# Minibinder variants against a Chloroflexota DUF1801 domain-containing protein

Target sequence: MGTPFDYAVARLINACAYVKTAHDLATKWRLDLTGGFTLDLYFNETLGKYSYTLIQGSERVMGWDNAAHHPGLANFPHHAHRPDGRIVPSRLGGDPKVDLDQVRQEIETFLSARKLPAE

Starting binder, 64 residues: MTFKEFLKELKKKHPDGYELIKKMGLNDELKILYNFEKNGYSAADFRVVFMAIVNFAKDLEAQQ

Backbone model:
């Protein structure tokens, strides 16, 4: 309730042109974007675990998380799931105040390339 | 509702939180709150964002 993560999410919502509406679901924030996309934002403040996932319909389109499943990648355990299914290094560091601005920029790049209307 | 009118209502309804946000120079955050109000977000979601900004202001104050 009113956490540092909630603050970071509020900043993302205010800055992102594609956000139509948003809901705090207690376990995560769910943002409804243009084009039928959904952005789920999860952060566990105690464990420092996060998962940020762009979804269209039932499909995960891209995402960022720090689950320790991909040793050998640069900046392990942080990684990104690309739209083509590849798993690559990510630049996220685990601090939502910094990380969510990067997530916003990458999502806006993806959505603008699909010529979706901004909100 | 104008931004000035919004701030008057915010100060009336939440004077301690409002004054702390102002004290810490968080003017961009006041605009975030105005945009949430203007764009019709639920009262529950507005309250979460408001408390997040107040708590951020409290953290800044503690660092002084």
């Amino acid at each position: 309730m009113g956490t540092p993560f909630d603050y970071a999410v509020a900043r993302l919502i205010n800055a992102c042109a594609y956000v139509k509406t948003a809901h705090d679901l207690a376990t995560k924030w769910r943002l409804d974007l243009t084009g039928g996309f959904t952005l789920d934002l999860y952060f566990n403040e105690t464990l420092g675990k996060y998962s940020y996932t762009l979804i269209q319909g039932s499909e995960r389109v891209m995402g960022w998380d720090n689950a320790a499943h991909h040793p050998g990648l640069a900046n392990f355990p942080h990684h990104a799931h690309r739209p083509d299914g590849r798993i690559v290094p990510s630049r996220l560091g685990g601090d939502p105040k910094v990380d969510l601005d990067q997530v916003r920029q990458e999502i806006e790049t993806f959505l603008s390339a699909r010529k979706l209307p901004a909100e | 509702m104008t931004f000035k009118e919004f701030l008057k209502e915010l100060k009336k309804k939440h004077p301690d939180g409002y004054e702390l946000i102002k004290k810490m120079g968080l003017n961009d955050e006041l605009k975030i709150l105005y945009n949430f109000e203007k764009n019709g977000y639920s009262a529950a979601d507005f309250r979460v964002v408001f408390m997040a900004i107040v708590n951020f202001a409290k953290d800044l104050e503690a660092q002084q």

The site centred on a target helix presenting Asp6, Tyr7, Val9, Ala10, Arg11, Ile13 and Asn14. Beside it lay the target's N-terminal loop, Met1 to Thr3, and strands bearing Thr21, Ala22, Asp24 and Trp29. The binder met this surface with helix 3, helix 4 and the loop between them.

All structures and outcomes described here were predicted by computation, not measured in experiments. Each design was compared with the working design, meaning the best one up to that point.

## The central patch and the strand edge

The first design carried V49F in binder helix 4, where valine had touched only target Ala10. The substitution was expected to help, and it entered the working design. Phe49 reached target Val9, Ala10, Ile13 and Trp29, so its ring probably filled a nonpolar patch between helix and strand that valine was too short to cover.

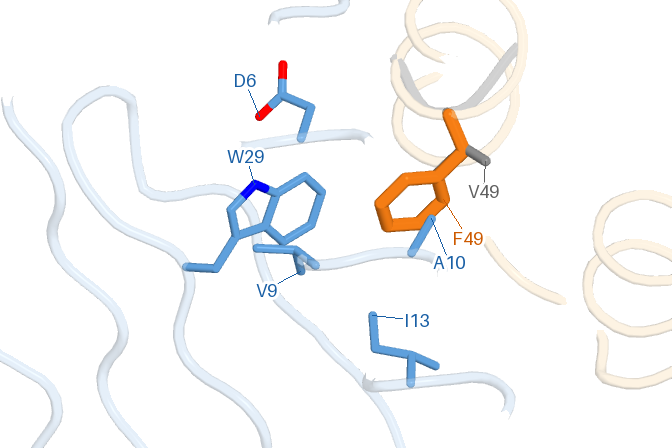
V49F, with the old side chain in gray, the new one in orange, and target Asp6, Val9, Ala10, Ile13 and Trp29 in blue. Here and below, any dashes link polar atoms that lie close in one sampled model; the discussion ignores those that don't recur across predictions.

In the binder's loop, Y41K replaced a tyrosine that lay against target Ile13, Thr21 and Ala22. This was expected to hurt badly. The binder could no longer be placed reliably, perhaps because a flexible, charged lysine was a poor replacement for a broad ring on this largely nonpolar surface.

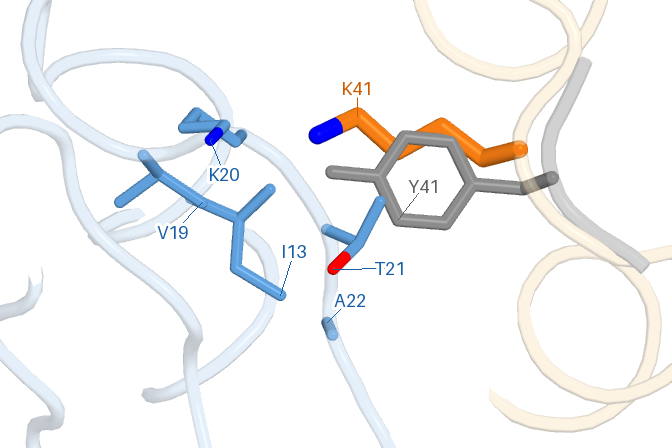
Y41K beside target Ile13 and Val19 to Ala22.

F49I and A52W came together in helix 4. Phe49 had covered target Val9, Ala10, Ile13 and Trp29, while Ala52 sat against target Gly2, Asp6 and Tyr7. The pair was expected to hurt severely, and no dependable complex emerged. Tryptophan may have been too bulky and isoleucine too short, but their effects were not separated.

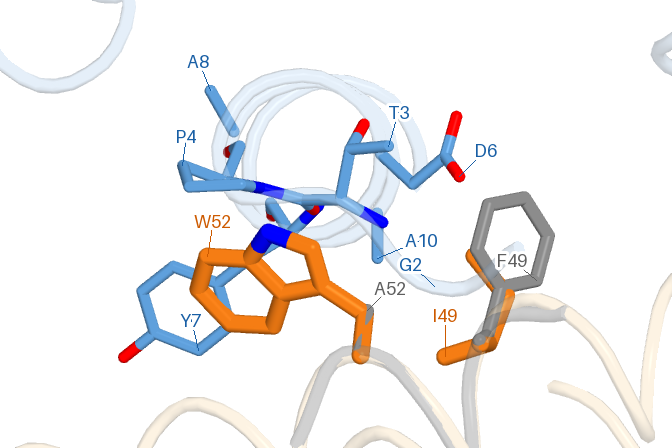
F49I and A52W laid onto the earlier design's pose, near target Gly2, Asp6, Tyr7 and Ala10.

## Around Tyr7 and the target's N-terminus

F56L changed a helix 4 phenylalanine that rested on target Tyr7. The prediction was that it would hurt. Leu56 still met Tyr7, but binder Val48 lost its contact with target Met1. Giving up the pairing of two aromatic rings may have shifted how the helix sat.

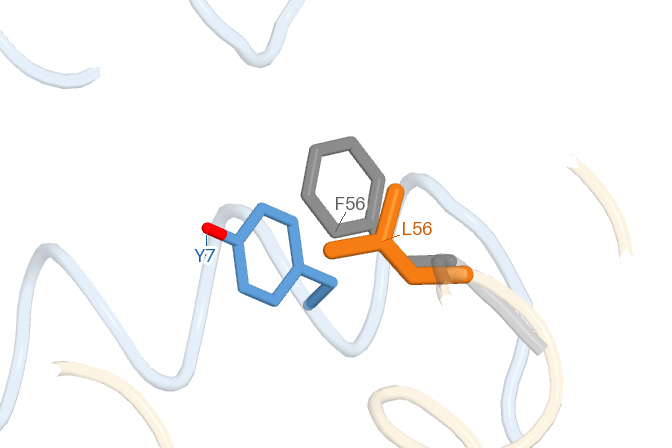
F56L next to target Tyr7.

Another design combined M51F with F56L. Binder Met51 had only grazed target Met1 and Gly2, and Phe56 had leaned on target Tyr7. Together they were expected to hurt greatly, and the binding position became uncertain. Since F56L alone had cost less, M51F appeared to add harm, possibly by crowding the target's N-terminus with a rigid ring.

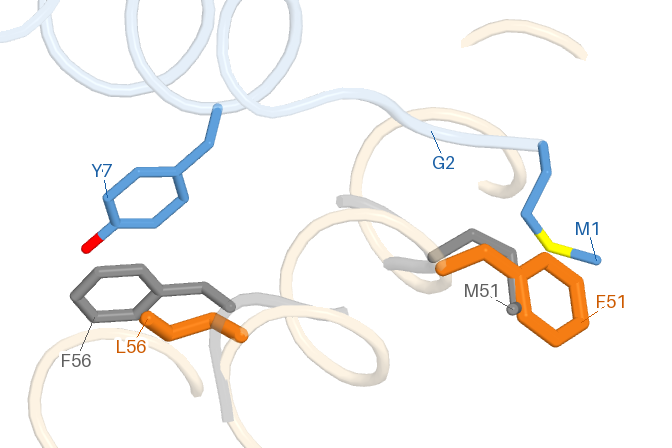
M51F and F56L with target Met1, Gly2 and Tyr7.

E29Q was paired with A52M. In binder helix 3, Glu29 had formed a hydrogen bond to target Tyr7 and a salt bridge with target Arg11, while Ala52 fitted against target Gly2, Asp6 and Tyr7. This combination was expected to hurt a great deal. No trustworthy arrangement was found, and the cause could have been the lost charge, the longer side chain at 52, or both.

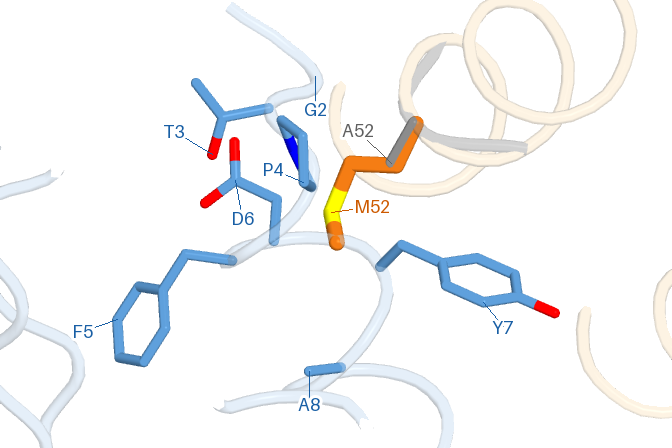
A52M laid onto the earlier design's pose, beside target Gly2 to Ala8.

Binder Asn55, in helix 4, had made a hydrogen bond to the backbone of target Gly2. Replacing it through N55Y was expected to hurt sharply. The complex was too uncertain to read contacts from, but tyrosine was probably too long to put a polar group where the short amide had been.

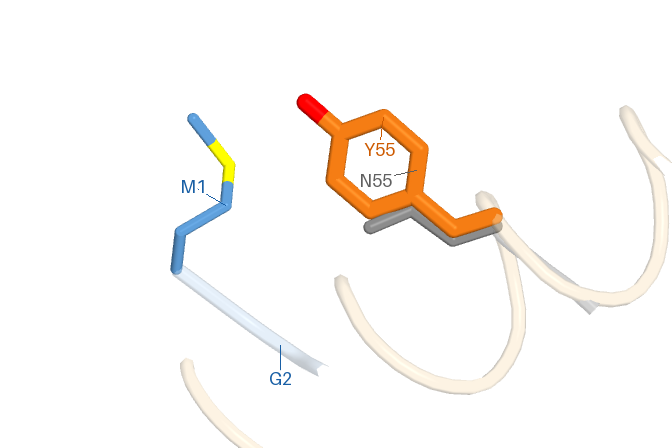
N55Y near target Met1 and Gly2.

## The flanks of the target helix

Y41F removed only the hydroxyl from the binder's loop tyrosine, which touched target Ile13, Thr21 and Ala22. It was expected to hurt badly, leaving the binder without a clear placement. A ring alone therefore seemed insufficient. No hydrogen bond from Tyr41 to the target had been identified, so the contacts did not explain why the hydroxyl mattered.

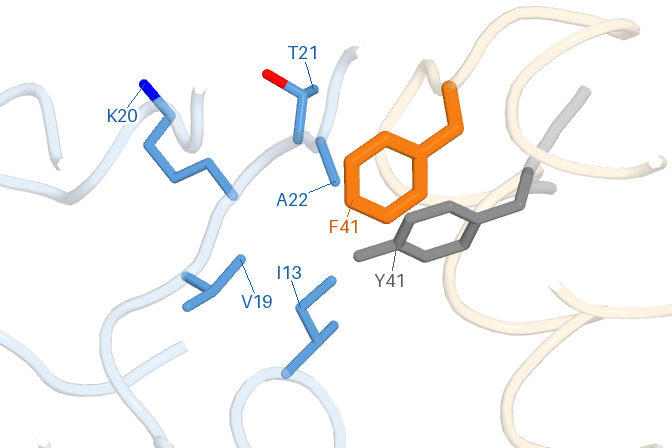
Y41F with target Ile13, Val19, Lys20, Thr21 and Ala22.

V48Y altered a helix 4 valine set among target Met1, Asp6 and Trp29. The larger residue was expected to hurt severely. The two chains had no reliable predicted fit, which suggested that the space there could not take an aromatic ring.

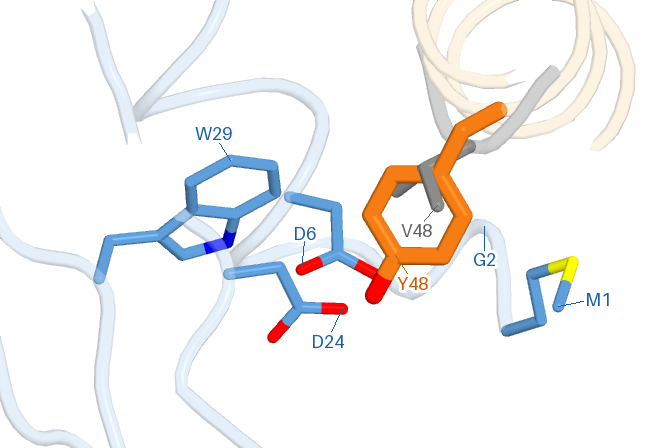
V48Y among target Met1, Gly2, Asp6, Asp24 and Trp29.

On binder helix 3, I32F replaced an isoleucine in contact with target Asn14. This substitution was expected to hurt greatly. Phe32 still touched Asn14, so the contacts offered no explanation, although a bulky ring may have been awkward beside that polar side chain.

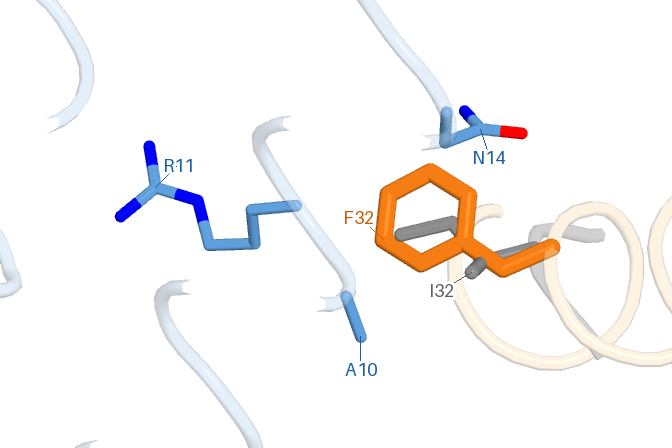
I32F facing target Ala10, Arg11 and Asn14.

V48T and F56L were made together. Val48 had touched target Met1, Asp6 and Trp29, and Phe56 had touched target Tyr7. The pair was expected to help, and both joined V49F in the working design. Thr48 and Leu56 kept the same partners. Because F56L alone had been unfavorable in the same background, the gain pointed to V48T, at least alongside Leu56. Threonine has nearly the shape of valine, and its hydroxyl may have better suited the neighborhood of target Asp6, though no new hydrogen bond appeared.

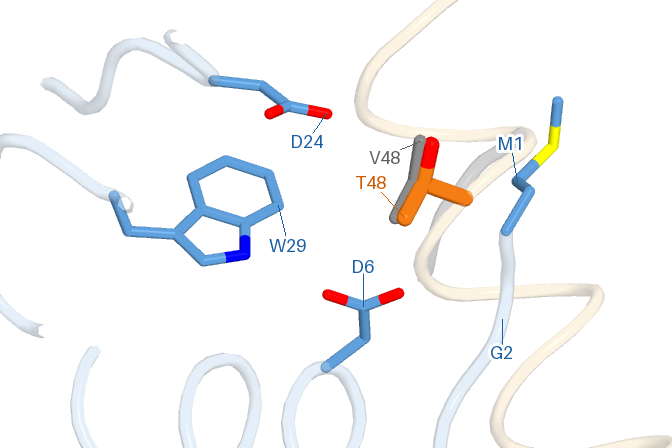
V48T among target Met1, Gly2, Asp6, Asp24 and Trp29.

## Helix 4 against Asp6 and Trp29 of the target

F49P put proline where the binder's phenylalanine now contacted target Ala10, Ile13 and Trp29. Proline was expected to hurt severely, and it gave no credible complex. Besides removing the aromatic ring, it probably disturbed helix 4, since proline lacks the backbone NH that a helical hydrogen bond needs.

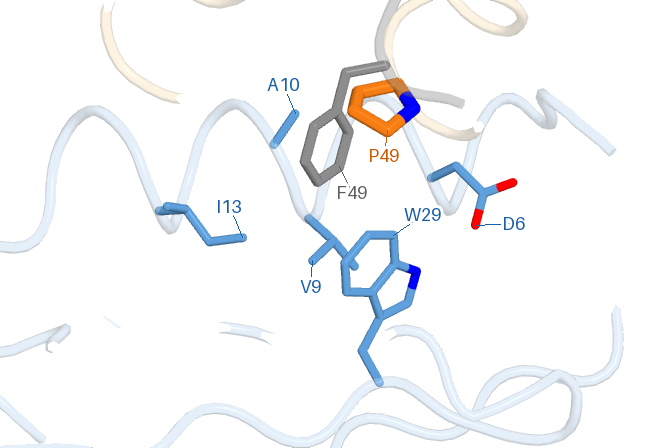
F49P with target Asp6, Val9, Ala10, Ile13 and Trp29.

A52G took away the binder methyl group that sat against target Gly2, Asp6 and Tyr7. Its removal was expected to hurt a great deal. The binder's position became doubtful, plausibly because glycine both left a gap at a close contact and made the helix more flexible.

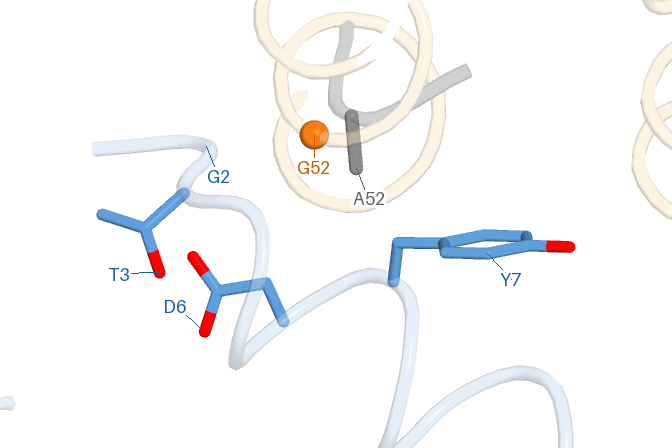
A52G beside target Gly2, Thr3, Asp6 and Tyr7.

R47V and F49L changed two helix 4 residues: Arg47 had touched target Met1, and Phe49 had covered target Ala10, Ile13 and Trp29. In combination they were expected to hurt badly, with no well-defined binding mode. Leucine may have covered the patch less fully than the ring, but the loss of arginine could also have contributed.

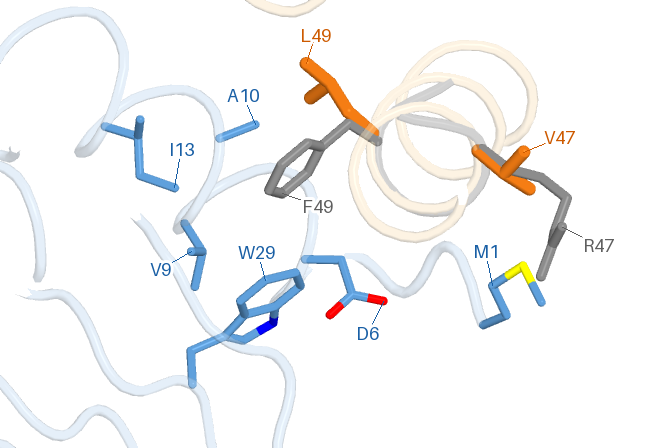
R47V and F49L laid onto the earlier design's pose, near target Met1, Ala10, Ile13 and Trp29.

D45V replaced a helix 4 aspartate that touched target Trp29 and lay close to target Asp24. Valine was expected to help, and it was carried into the working design. Val45 kept the Trp29 contact, and binder Phe49 gained one with target Asp6. The likely benefit was relief of repulsion between two negative charges, together with a nonpolar partner for the tryptophan ring.

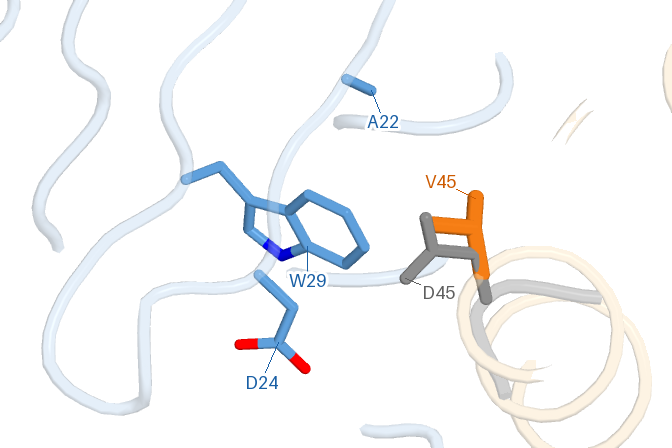
D45V near target Ala22, Asp24 and Trp29.

With A52T, threonine took the place of the binder alanine facing target Gly2, Asp6 and Tyr7. The change was expected to hurt greatly. Thr52 met the same residues, but binder Phe49 lost target Asp6 and binder Ile53 lost target Tyr7. The branched side chain probably wedged the helices apart. Taken with the glycine result, this suggested a space closely matched to alanine.

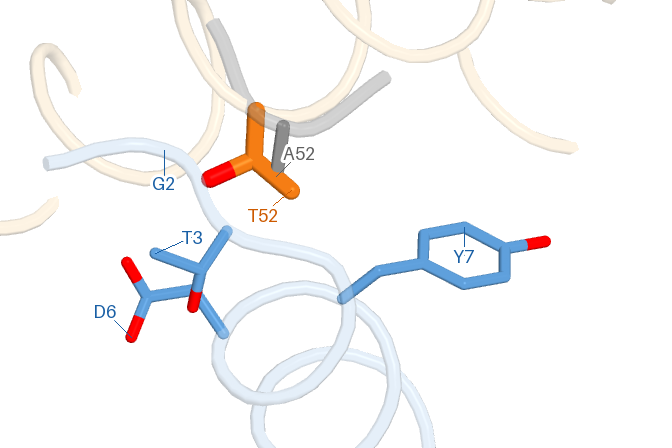
A52T against target Gly2, Thr3, Asp6 and Tyr7.

F49D introduced aspartate where the binder's ring spanned target Asp6, Val9, Ala10, Ile13 and Trp29. It was expected to hurt severely. No reliable placement remained, as might follow from burying a charge in a mostly nonpolar patch next to the target's negative Asp6.

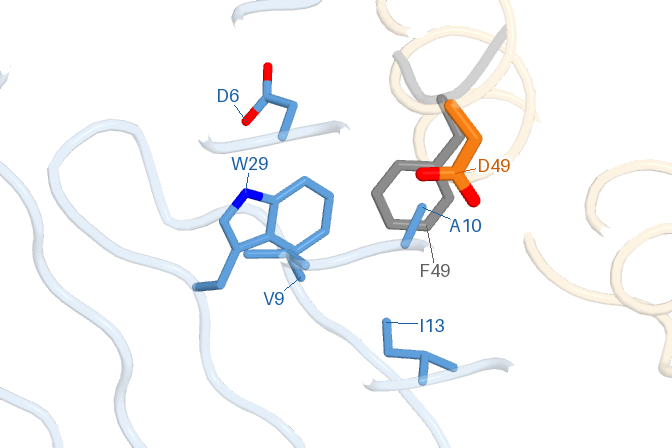
F49D laid onto the earlier design's pose, with target Asp6, Val9, Ala10, Ile13 and Trp29.

F49Y added a hydroxyl to the same ring, which had lain across target Asp6, Val9, Ala10, Ile13 and Trp29. That addition was expected to hurt badly. Tyr49 touched only target Tyr7 and Ala10, and binder Ile53 lost Tyr7. Elsewhere, binder Phe36 reached target Asn14, Val45 reached target Ala22, and Thr48 formed a hydrogen bond to target Asp24. The patch apparently could not accommodate the hydroxyl, and the new contacts of the shifted interface did not compensate.

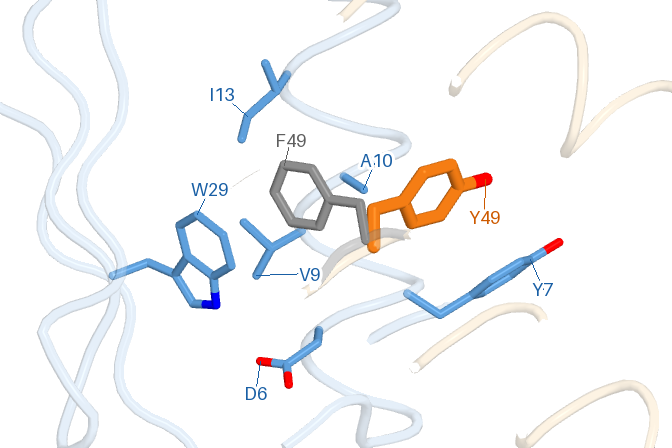
F49Y with target Asp6, Tyr7, Val9, Ala10, Ile13 and Trp29.

## The whole interface

The best design carried D45V, V48T, V49F and F56L. It ranked far above the start, and its interface was predicted with confidence.

Final sequence: MTFKEFLKELKKKHPDGYELIKKMGLNDELKILYNFEKNGYSAAVFRTFFMAIVNLAKDLEAQQ

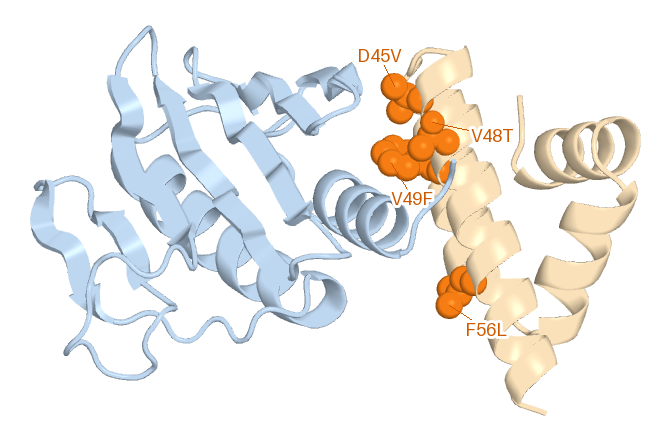
The final complex, with the target in pale blue, the binder in pale orange, and the side chains that differ from the start as orange spheres.

The predictions favored a binder anchored by helix 4, with phenylalanine at 49 over the target's Val9, Ala10, Ile13 and Trp29, and alanine at 52 where the helix passed close to target Gly2, Asp6 and Tyr7. Near target Asp24 and Trp29, they preferred compact, uncharged side chains: valine at 45 and threonine at 48. Leucine at 56 was acceptable alongside Thr48 but unfavorable alone.

Around that core, the favored design kept binder Tyr41 on the strand edge, Phe36 on target Ala10 and Ile13, Ile32 on target Asn14 and Ile53 on target Tyr7. It also kept hydrogen bonds from binder Glu29, Asn35 and Asn55 to target Tyr7, Asn14 and the Gly2 backbone, respectively, although positions 35, 36 and 53 were never varied. The predictions argued against a negative charge at 45, polar groups or proline at 49, a side chain larger or smaller than alanine at 52, lysine or phenylalanine at 41, and aromatic rings at 32, 48, 55 and probably 51.